# Side-chain swaps in a nanobody against a bacterial DUF6036 domain-containing protein

The target, a bacterial DUF6036 domain-containing protein: MDLIDELAALIKALNDAGVRYALCGGLAMAVHGHPRATQDIDLLIPEEELAKIQQVAETVGFWIPSGRMPFKAKTPLAMEIYRVSKAVGSILIPLDMIIVSPALQQVWESRMDLPLGTIHCPVVSKEGLIRMKTIAGRLRDLADIESLTGAIDEP

The starting nanobody, numbered sequentially along the chain: QVQLQESGGGLVQAGGSLRLSCTYSGQTSSIFLLGWFRQAPGKERETVATILYESPRSQYADAVKGRFTISRDNAKDTVYLEMNSLKPEDTAVYYCASYPKYSTSRDFDNWGQGTQVTVSS

This is the structural model for those sequences.
Amino acid sequence: MDLIDELAALIKALNDAGVRYALCGGLAMAVHGHPRATQDIDLLIPEEELAKIQQVAETVGFWIPSGRMPFKAKTPLAMEIYRVSKAVGSILIPLDMIIVSPALQQVWESRMDLPLGTIHCPVVSKEGLIRMKTIAGRLRDLADIESLTGAIDEP
Amino acid sequence: QVQLQESGGGLVQAGGSLRLSCTYSGQTSSIFLLGWFRQAPGKERETVATILYESPRSQYADAVKGRFTISRDNAKDTVYLEMNSLKPEDTAVYYCASYPKYSTSRDFDNWGQGTQVTVSS
């Protein structure tokens, strides 16, 4: 099982369908030169693209629904995450679709077209990735921010 | 906790058919997804087919699409794999597994012991 192969198939299908999205999360870390172990595919998407992206993802096997996961609901930092999964080998690979919210609008607008092997895909900027991880605030997210910023205060 | 047990494996000639059965028991109301997997010697375990516990929605690996059918009869607590047009490449130990509702893990949490399918040329 190879997460990169699954990502490449998904990205090709999304690009062929002309839908709007941006790669984020741990795989975006790797694209920005900060690889670390990751097991999910994460996309930032406009809400109006959700239905089409779900249809496209199904064509490459991401159809197992895990539902909607609100995060920081009823605050200005609210995020909605919709998960579908693909069974590969003996595990599920999650595809998380994070809906562009007012808090994420600048992240969405600053997305960049970057190479992913032999193809290109839209990826959130390094600054956008820091923003998303700051909002999430998990221990892994804080470590990712340290990696991205190089914020080492040495004597 | 869900317990799973496969049966129906055996030796069959290429072009032949087999029907595998997997009975599930225990806390079966916790099941969200059922699947058939296989592992050939020296290879990694791979997905063959999956089906939702509460709907007929299913999906197949490309290598078996059109030849294999997954189905389920919850009244009998059994999931099936109908295998037609078998090829030597289908030779493997076949496993049944379940995935629970509300899980955040990537792992299927319960597995059967496996049943050997051998397809001779």

All structures and changes in binding described here were computed, not measured.

## D107E

The binder bearing D107E, in CDR3, was predicted to engage the target less tightly than the starting design. Glutamate keeps the negative charge and adds one methylene. Neither design could be placed reliably on the target, so no contact explained the difference.

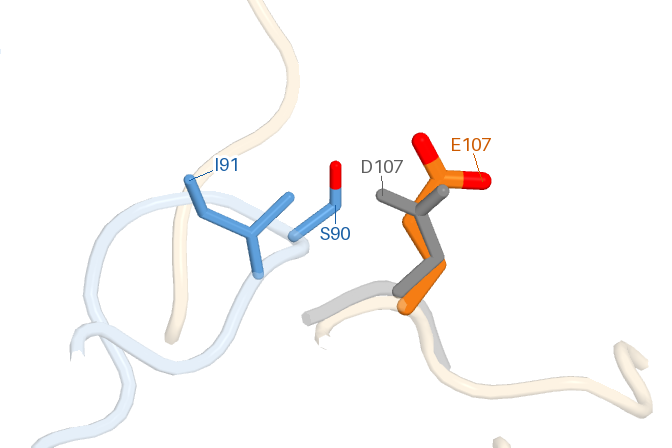
D107E near target S90 and I91, with the old side chain in gray, the new one in orange and target residues in blue. Dashes in these pictures mark polar contacts in a single prediction; a bond that most other predictions lack is treated as absent in the text.

## D107L

With D107L, predicted binding suffered. Leucine traded the charge for a hydrocarbon of similar size, but the binding mode remained uncertain and offered no explanation. Aspartate stayed.

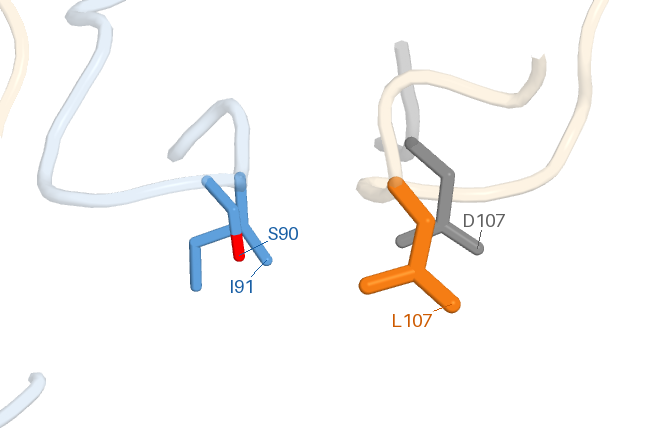
D107L with target S90 and I91.

## F108L

Making F108L, also in CDR3, gave poorer expected binding than the starting design. The swap replaced an aromatic ring with a smaller, branched side chain. Without a dependable pose, I could not tie the loss to any target residue.

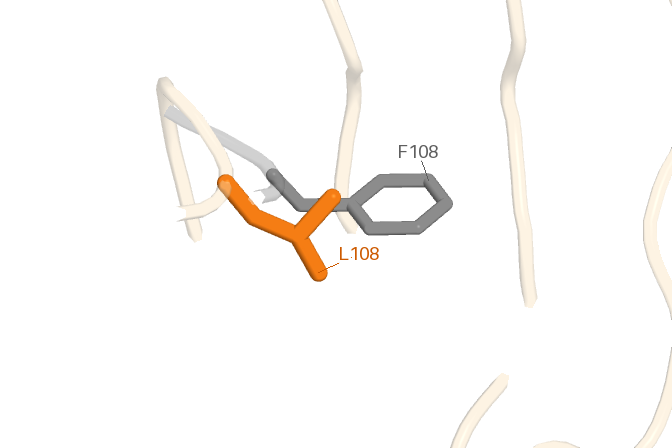
F108L, with the old binder laid onto the new pose and no target residue close enough to be drawn.

## Y102G

Given Y102G, the binder was predicted to bind far better, and this became the best design so far. The nanobody now had a credible pose, yet G102, in CDR3, made no consistent contact with the target. The benefit was presumably indirect: removing the tyrosine may have cleared an obstruction, or glycine may have let the loop adopt a backbone shape that suited the target.

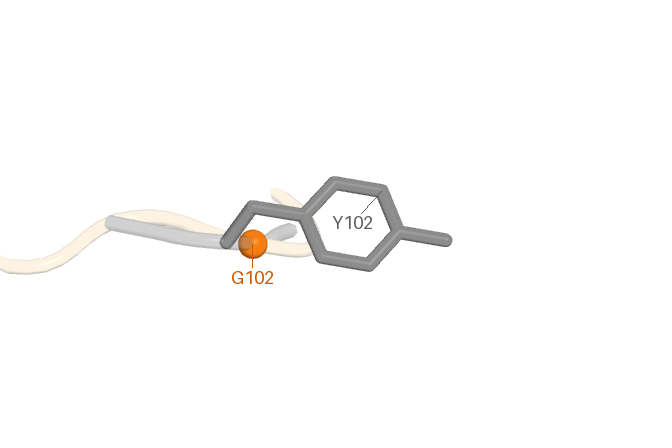
Y102G, with no target residue close enough to be drawn.

## Q59W

The Q59W variant's predicted affinity fell far below that of the G102 design. Binder Q59, in CDR2, had both hydrogen-bonded to and rested against W63, on a target strand. With tryptophan, the complex lost its defined pose. A bulky indole probably could not reproduce the fit and bonding of the slender amide.

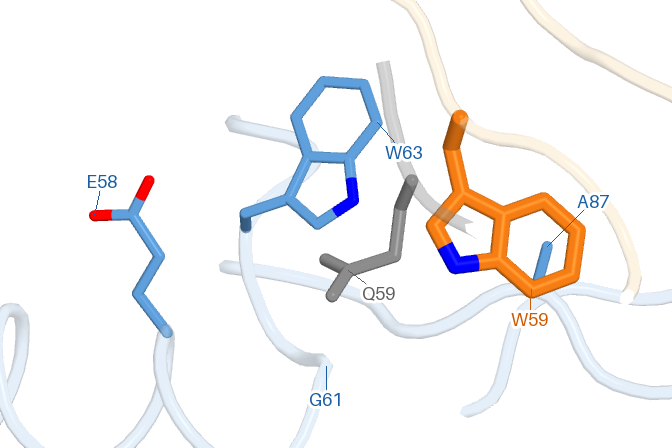
Q59W with target E58, G61, W63 and A87.

## Y99F

Set against the best design so far, Y99F was computed to be negative for binding. This CDR3 residue lay against target L92 as either tyrosine or phenylalanine. The hydroxyl therefore seemed to matter, although the contacts with the target did not show why.

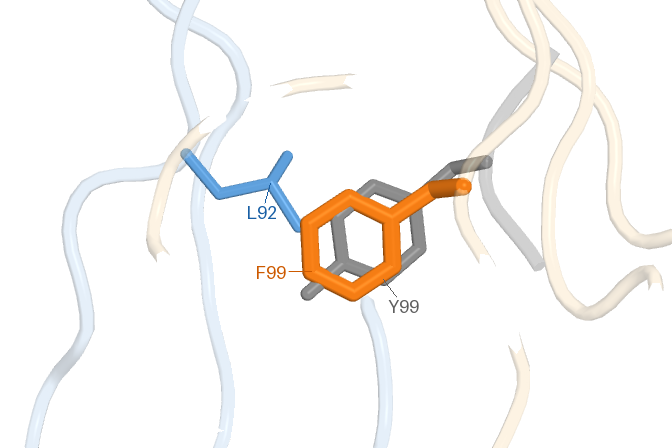
Y99F with target L92.

## L52F

The binder bearing L52F was modelled as engaging the target far less tightly than the best design so far. Binder L52, in CDR2, had leaned on target W63, and with phenylalanine there the pose became unreliable. Both side chains are hydrophobic, so I suspected size or shape.

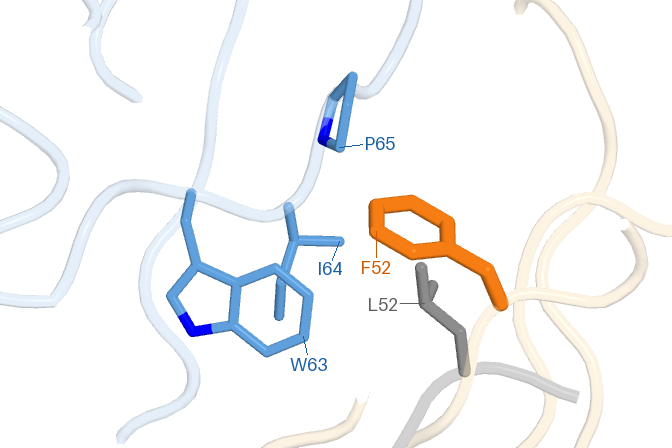
L52F with target W63, I64 and P65.

## F108L with G102 in place

When F108L was made in the G102 design, predicted binding suffered badly. Here binder F108 had a visible role, covering target L92, and the leucine variant could not be docked with confidence. The broad ring probably filled a space that leucine could not.

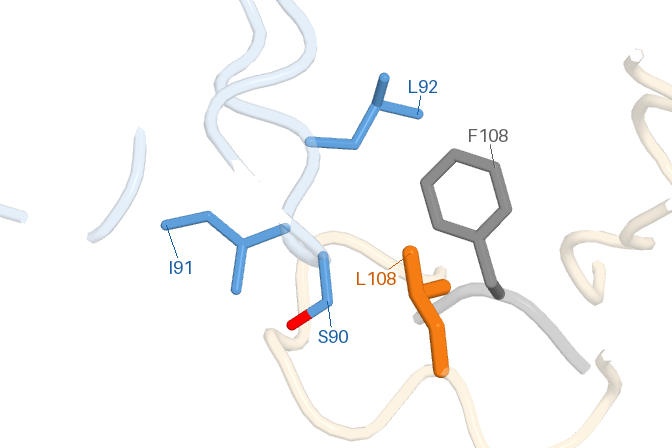
F108L with target S90, I91 and L92.

## Q59E

Making Q59E left expected binding far poorer than in the best design so far. The pose dissolved, and with it the hydrogen bond and packing against target W63. Glutamate has nearly glutamine's shape, but it cannot donate a hydrogen bond and brings a negative charge near target E58. Together with Q59W, this suggested that both the size and the neutral amide mattered.

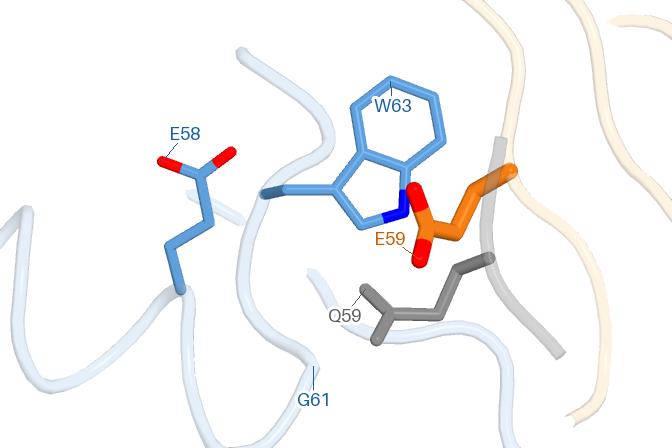
Q59E with target E58, G61 and W63.

## Y99K

Given Y99K, the binder was predicted to bind far worse than the best design so far. The tyrosine's contact with target L92 gave way to an ill-defined complex. A flexible, charged lysine was probably a poor substitute for a flat ring beside that hydrophobic residue.

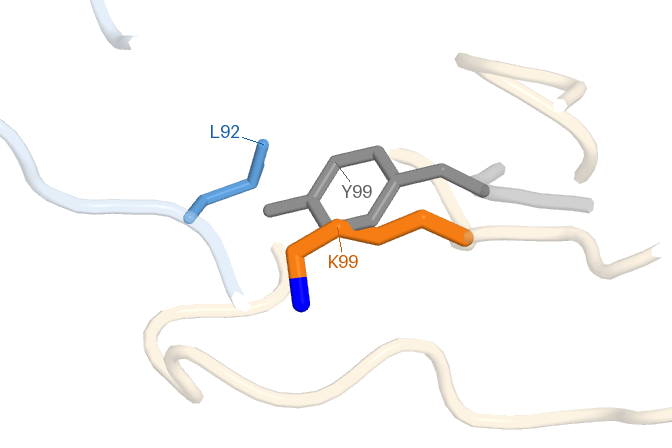
Y99K with target L92.

## L52W

The L52W variant's computed affinity dropped steeply relative to the best design so far. As with phenylalanine, the leucine contact with target W63 was lost along with any trustworthy pose. A second aromatic with the same result strengthened the case that room was limited here.

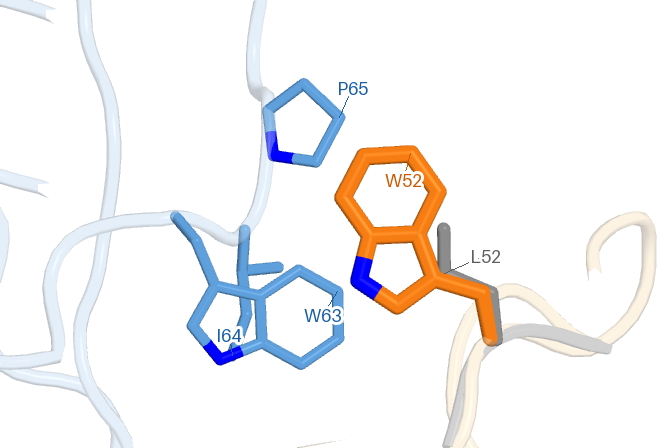
L52W, with the variant laid onto the earlier design's pose beside target W63, I64 and P65.

## T50P

Compared with the G102 design, T50P was computed to be positive for binding, and it was carried forward. Binder T50, in CDR2, had only grazed target W63 and A87. Proline settled against both and also reached target I64, while binder F108 gained a contact with target I91. The compact, nonpolar ring likely suited this hydrophobic patch better than threonine's hydroxyl, and may have adjusted how the whole binder sat.

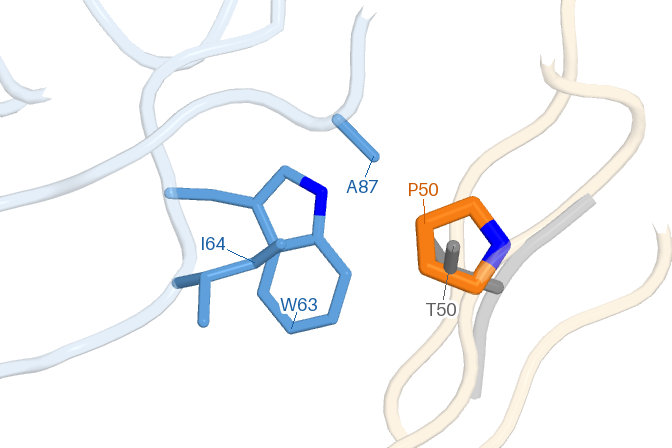
T50P with target W63, I64 and A87.

## R106K

The binder bearing R106K was predicted to engage the target about as tightly as the best design so far, now carrying P50 and G102. Binder R106, in CDR3, had lain along target Q39, I91, L92 and P94, with a main-chain hydrogen bond to the L92 backbone. Lysine kept all of this except the I91 contact and added a salt bridge to target D40. Gain and loss may have cancelled, and arginine stayed.

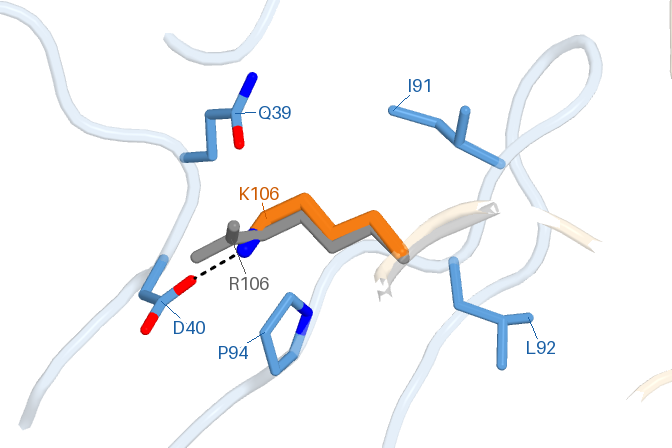
R106K with target Q39, D40, I91, L92 and P94.

## L33P

With L33P, predicted binding suffered severely relative to the best design so far. Binder L33, in CDR1, had bridged target I64 and L92, whereas the proline variant found no convincing pose. Proline has less reach and lacks a backbone NH, so it may have both removed the bridge and distorted the local chain.

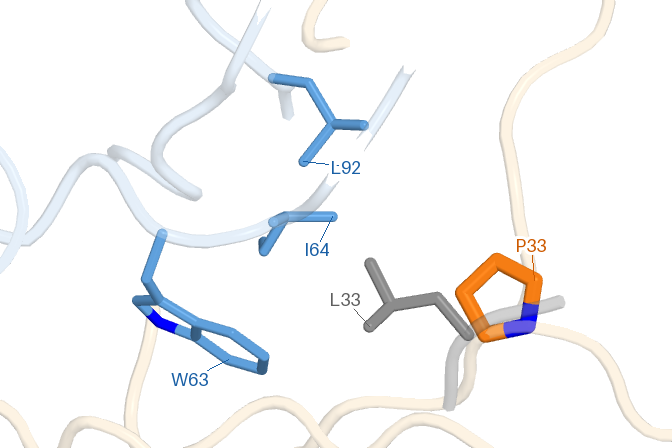
L33P, with the variant laid onto the earlier design's pose beside target W63, I64 and L92.

## Y99S

Making Y99S gave far poorer expected binding than the best design so far. Serine only brushed target L92. Binder R106 also lost its packing against L92, and binder F108 its contact with target I91; a new backbone hydrogen bond from binder S103 to target R83 did not compensate. A hydroxyl without the ring was apparently not enough, and the full tyrosine may have braced neighboring CDR3 residues.

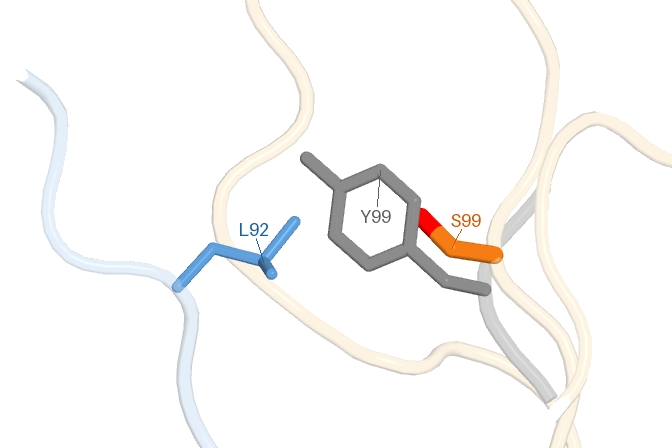
Y99S with target L92.

## R106Y

Given R106Y, the binder was predicted to bind better, and this became the best design so far. Tyrosine kept arginine's contacts with target Q39, I91 and P94 and the backbone hydrogen bond with L92. It gave up packing against L92, but lay against target D40 and hydrogen-bonded to it. Positive charge was thus dispensable. Tyrosine may have won by reaching D40 while holding I91, a combination neither arginine nor lysine managed.

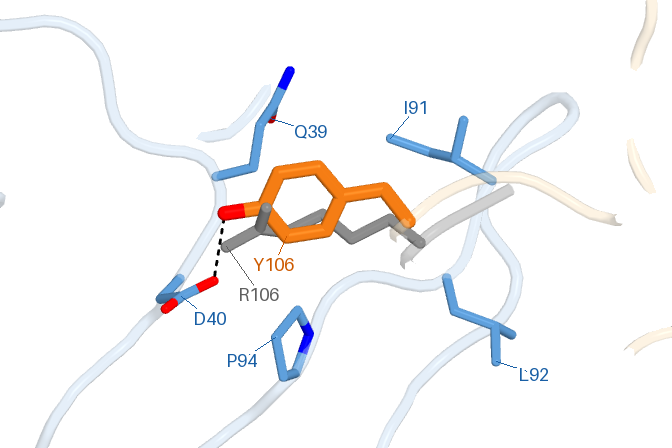
R106Y with target Q39, D40, I91, L92 and P94.

## P50W

The P50W variant's predicted affinity fell sharply from that of the Y106 design. Binder P50 had nestled among target W63, I64 and A87, and with tryptophan no pose was credible. A site that took threonine and preferred proline was probably too small for an indole.

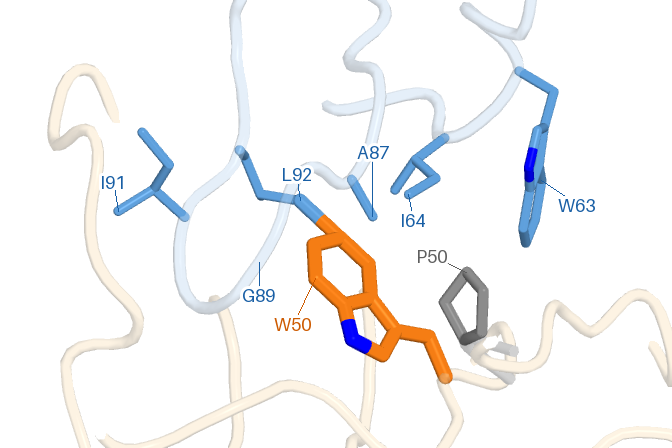
P50W with target W63, I64, A87, G89, I91 and L92.

## L52F with P50 and Y106 in place

Against the best design so far, L52F was computed to be negative for binding. This time the pose survived. Leucine had touched target W63 and P65, and phenylalanine added I64, but binder P50 lost its contact with target A87. The ring may have won its extra contact by pushing the neighboring part of CDR2 out of place. Leucine stayed.

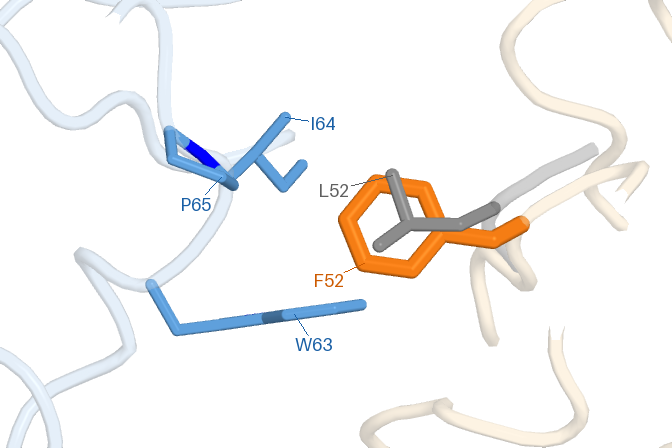
L52F with target W63, I64 and P65.

## The final design

The best design overall carried T50P+Y102G+R106Y. It was predicted to bind far better than the start, with moderate confidence in the modelled interface.

Final nanobody: QVQLQESGGGLVQAGGSLRLSCTYSGQTSSIFLLGWFRQAPGKERETVAPILYESPRSQYADAVKGRFTISRDNAKDTVYLEMNSLKPEDTAVYYCASYPKGSTSYDFDNWGQGTQVTVSS

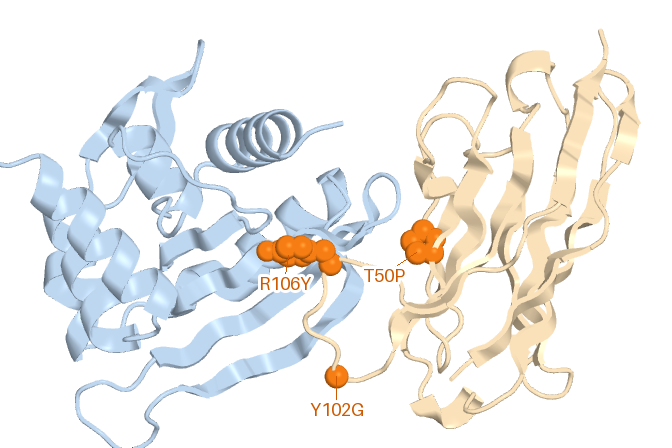
The whole final complex, with the target in pale blue, the binder in pale orange and the side chains that differ from the start as orange spheres.

## What this target wants

The predictions favored close, largely hydrophobic packing on two stretches of the target. The first, W63, I64 and P65, with A87 alongside, wanted modestly sized partners: proline at binder position 50, leucine at 52 and a neutral glutamine at 59 to hydrogen-bond with W63. Binder L33 linked target I64 to the second stretch.

That stretch, target I91, L92 and P94, favored aromatic CDR3 residues: tyrosine at 99, phenylalanine at 108 and tyrosine at 106, which also hydrogen-bonded to target D40 and paired its backbone with L92. Glycine at binder position 102 gave the largest predicted gain without a steady contact of its own.

Other modelled contacts were never varied, so their importance remained untested. Binder F32 lay on target I64 and P65, and binder R57 formed a salt bridge with target E58. Framework residues F37, R45, T47 and W111 met the target around A87, G89 and S90, with T47 hydrogen-bonding to the G89 backbone.

The predictions argued against bulky aromatics at binder positions 50, 52 and 59, an acid at 59, proline at 33, and removing the ring at 99 or 108. Even losing the Y99 hydroxyl carried a cost. Aspartate was preferred at 107, though only in comparisons that lacked a reliable pose.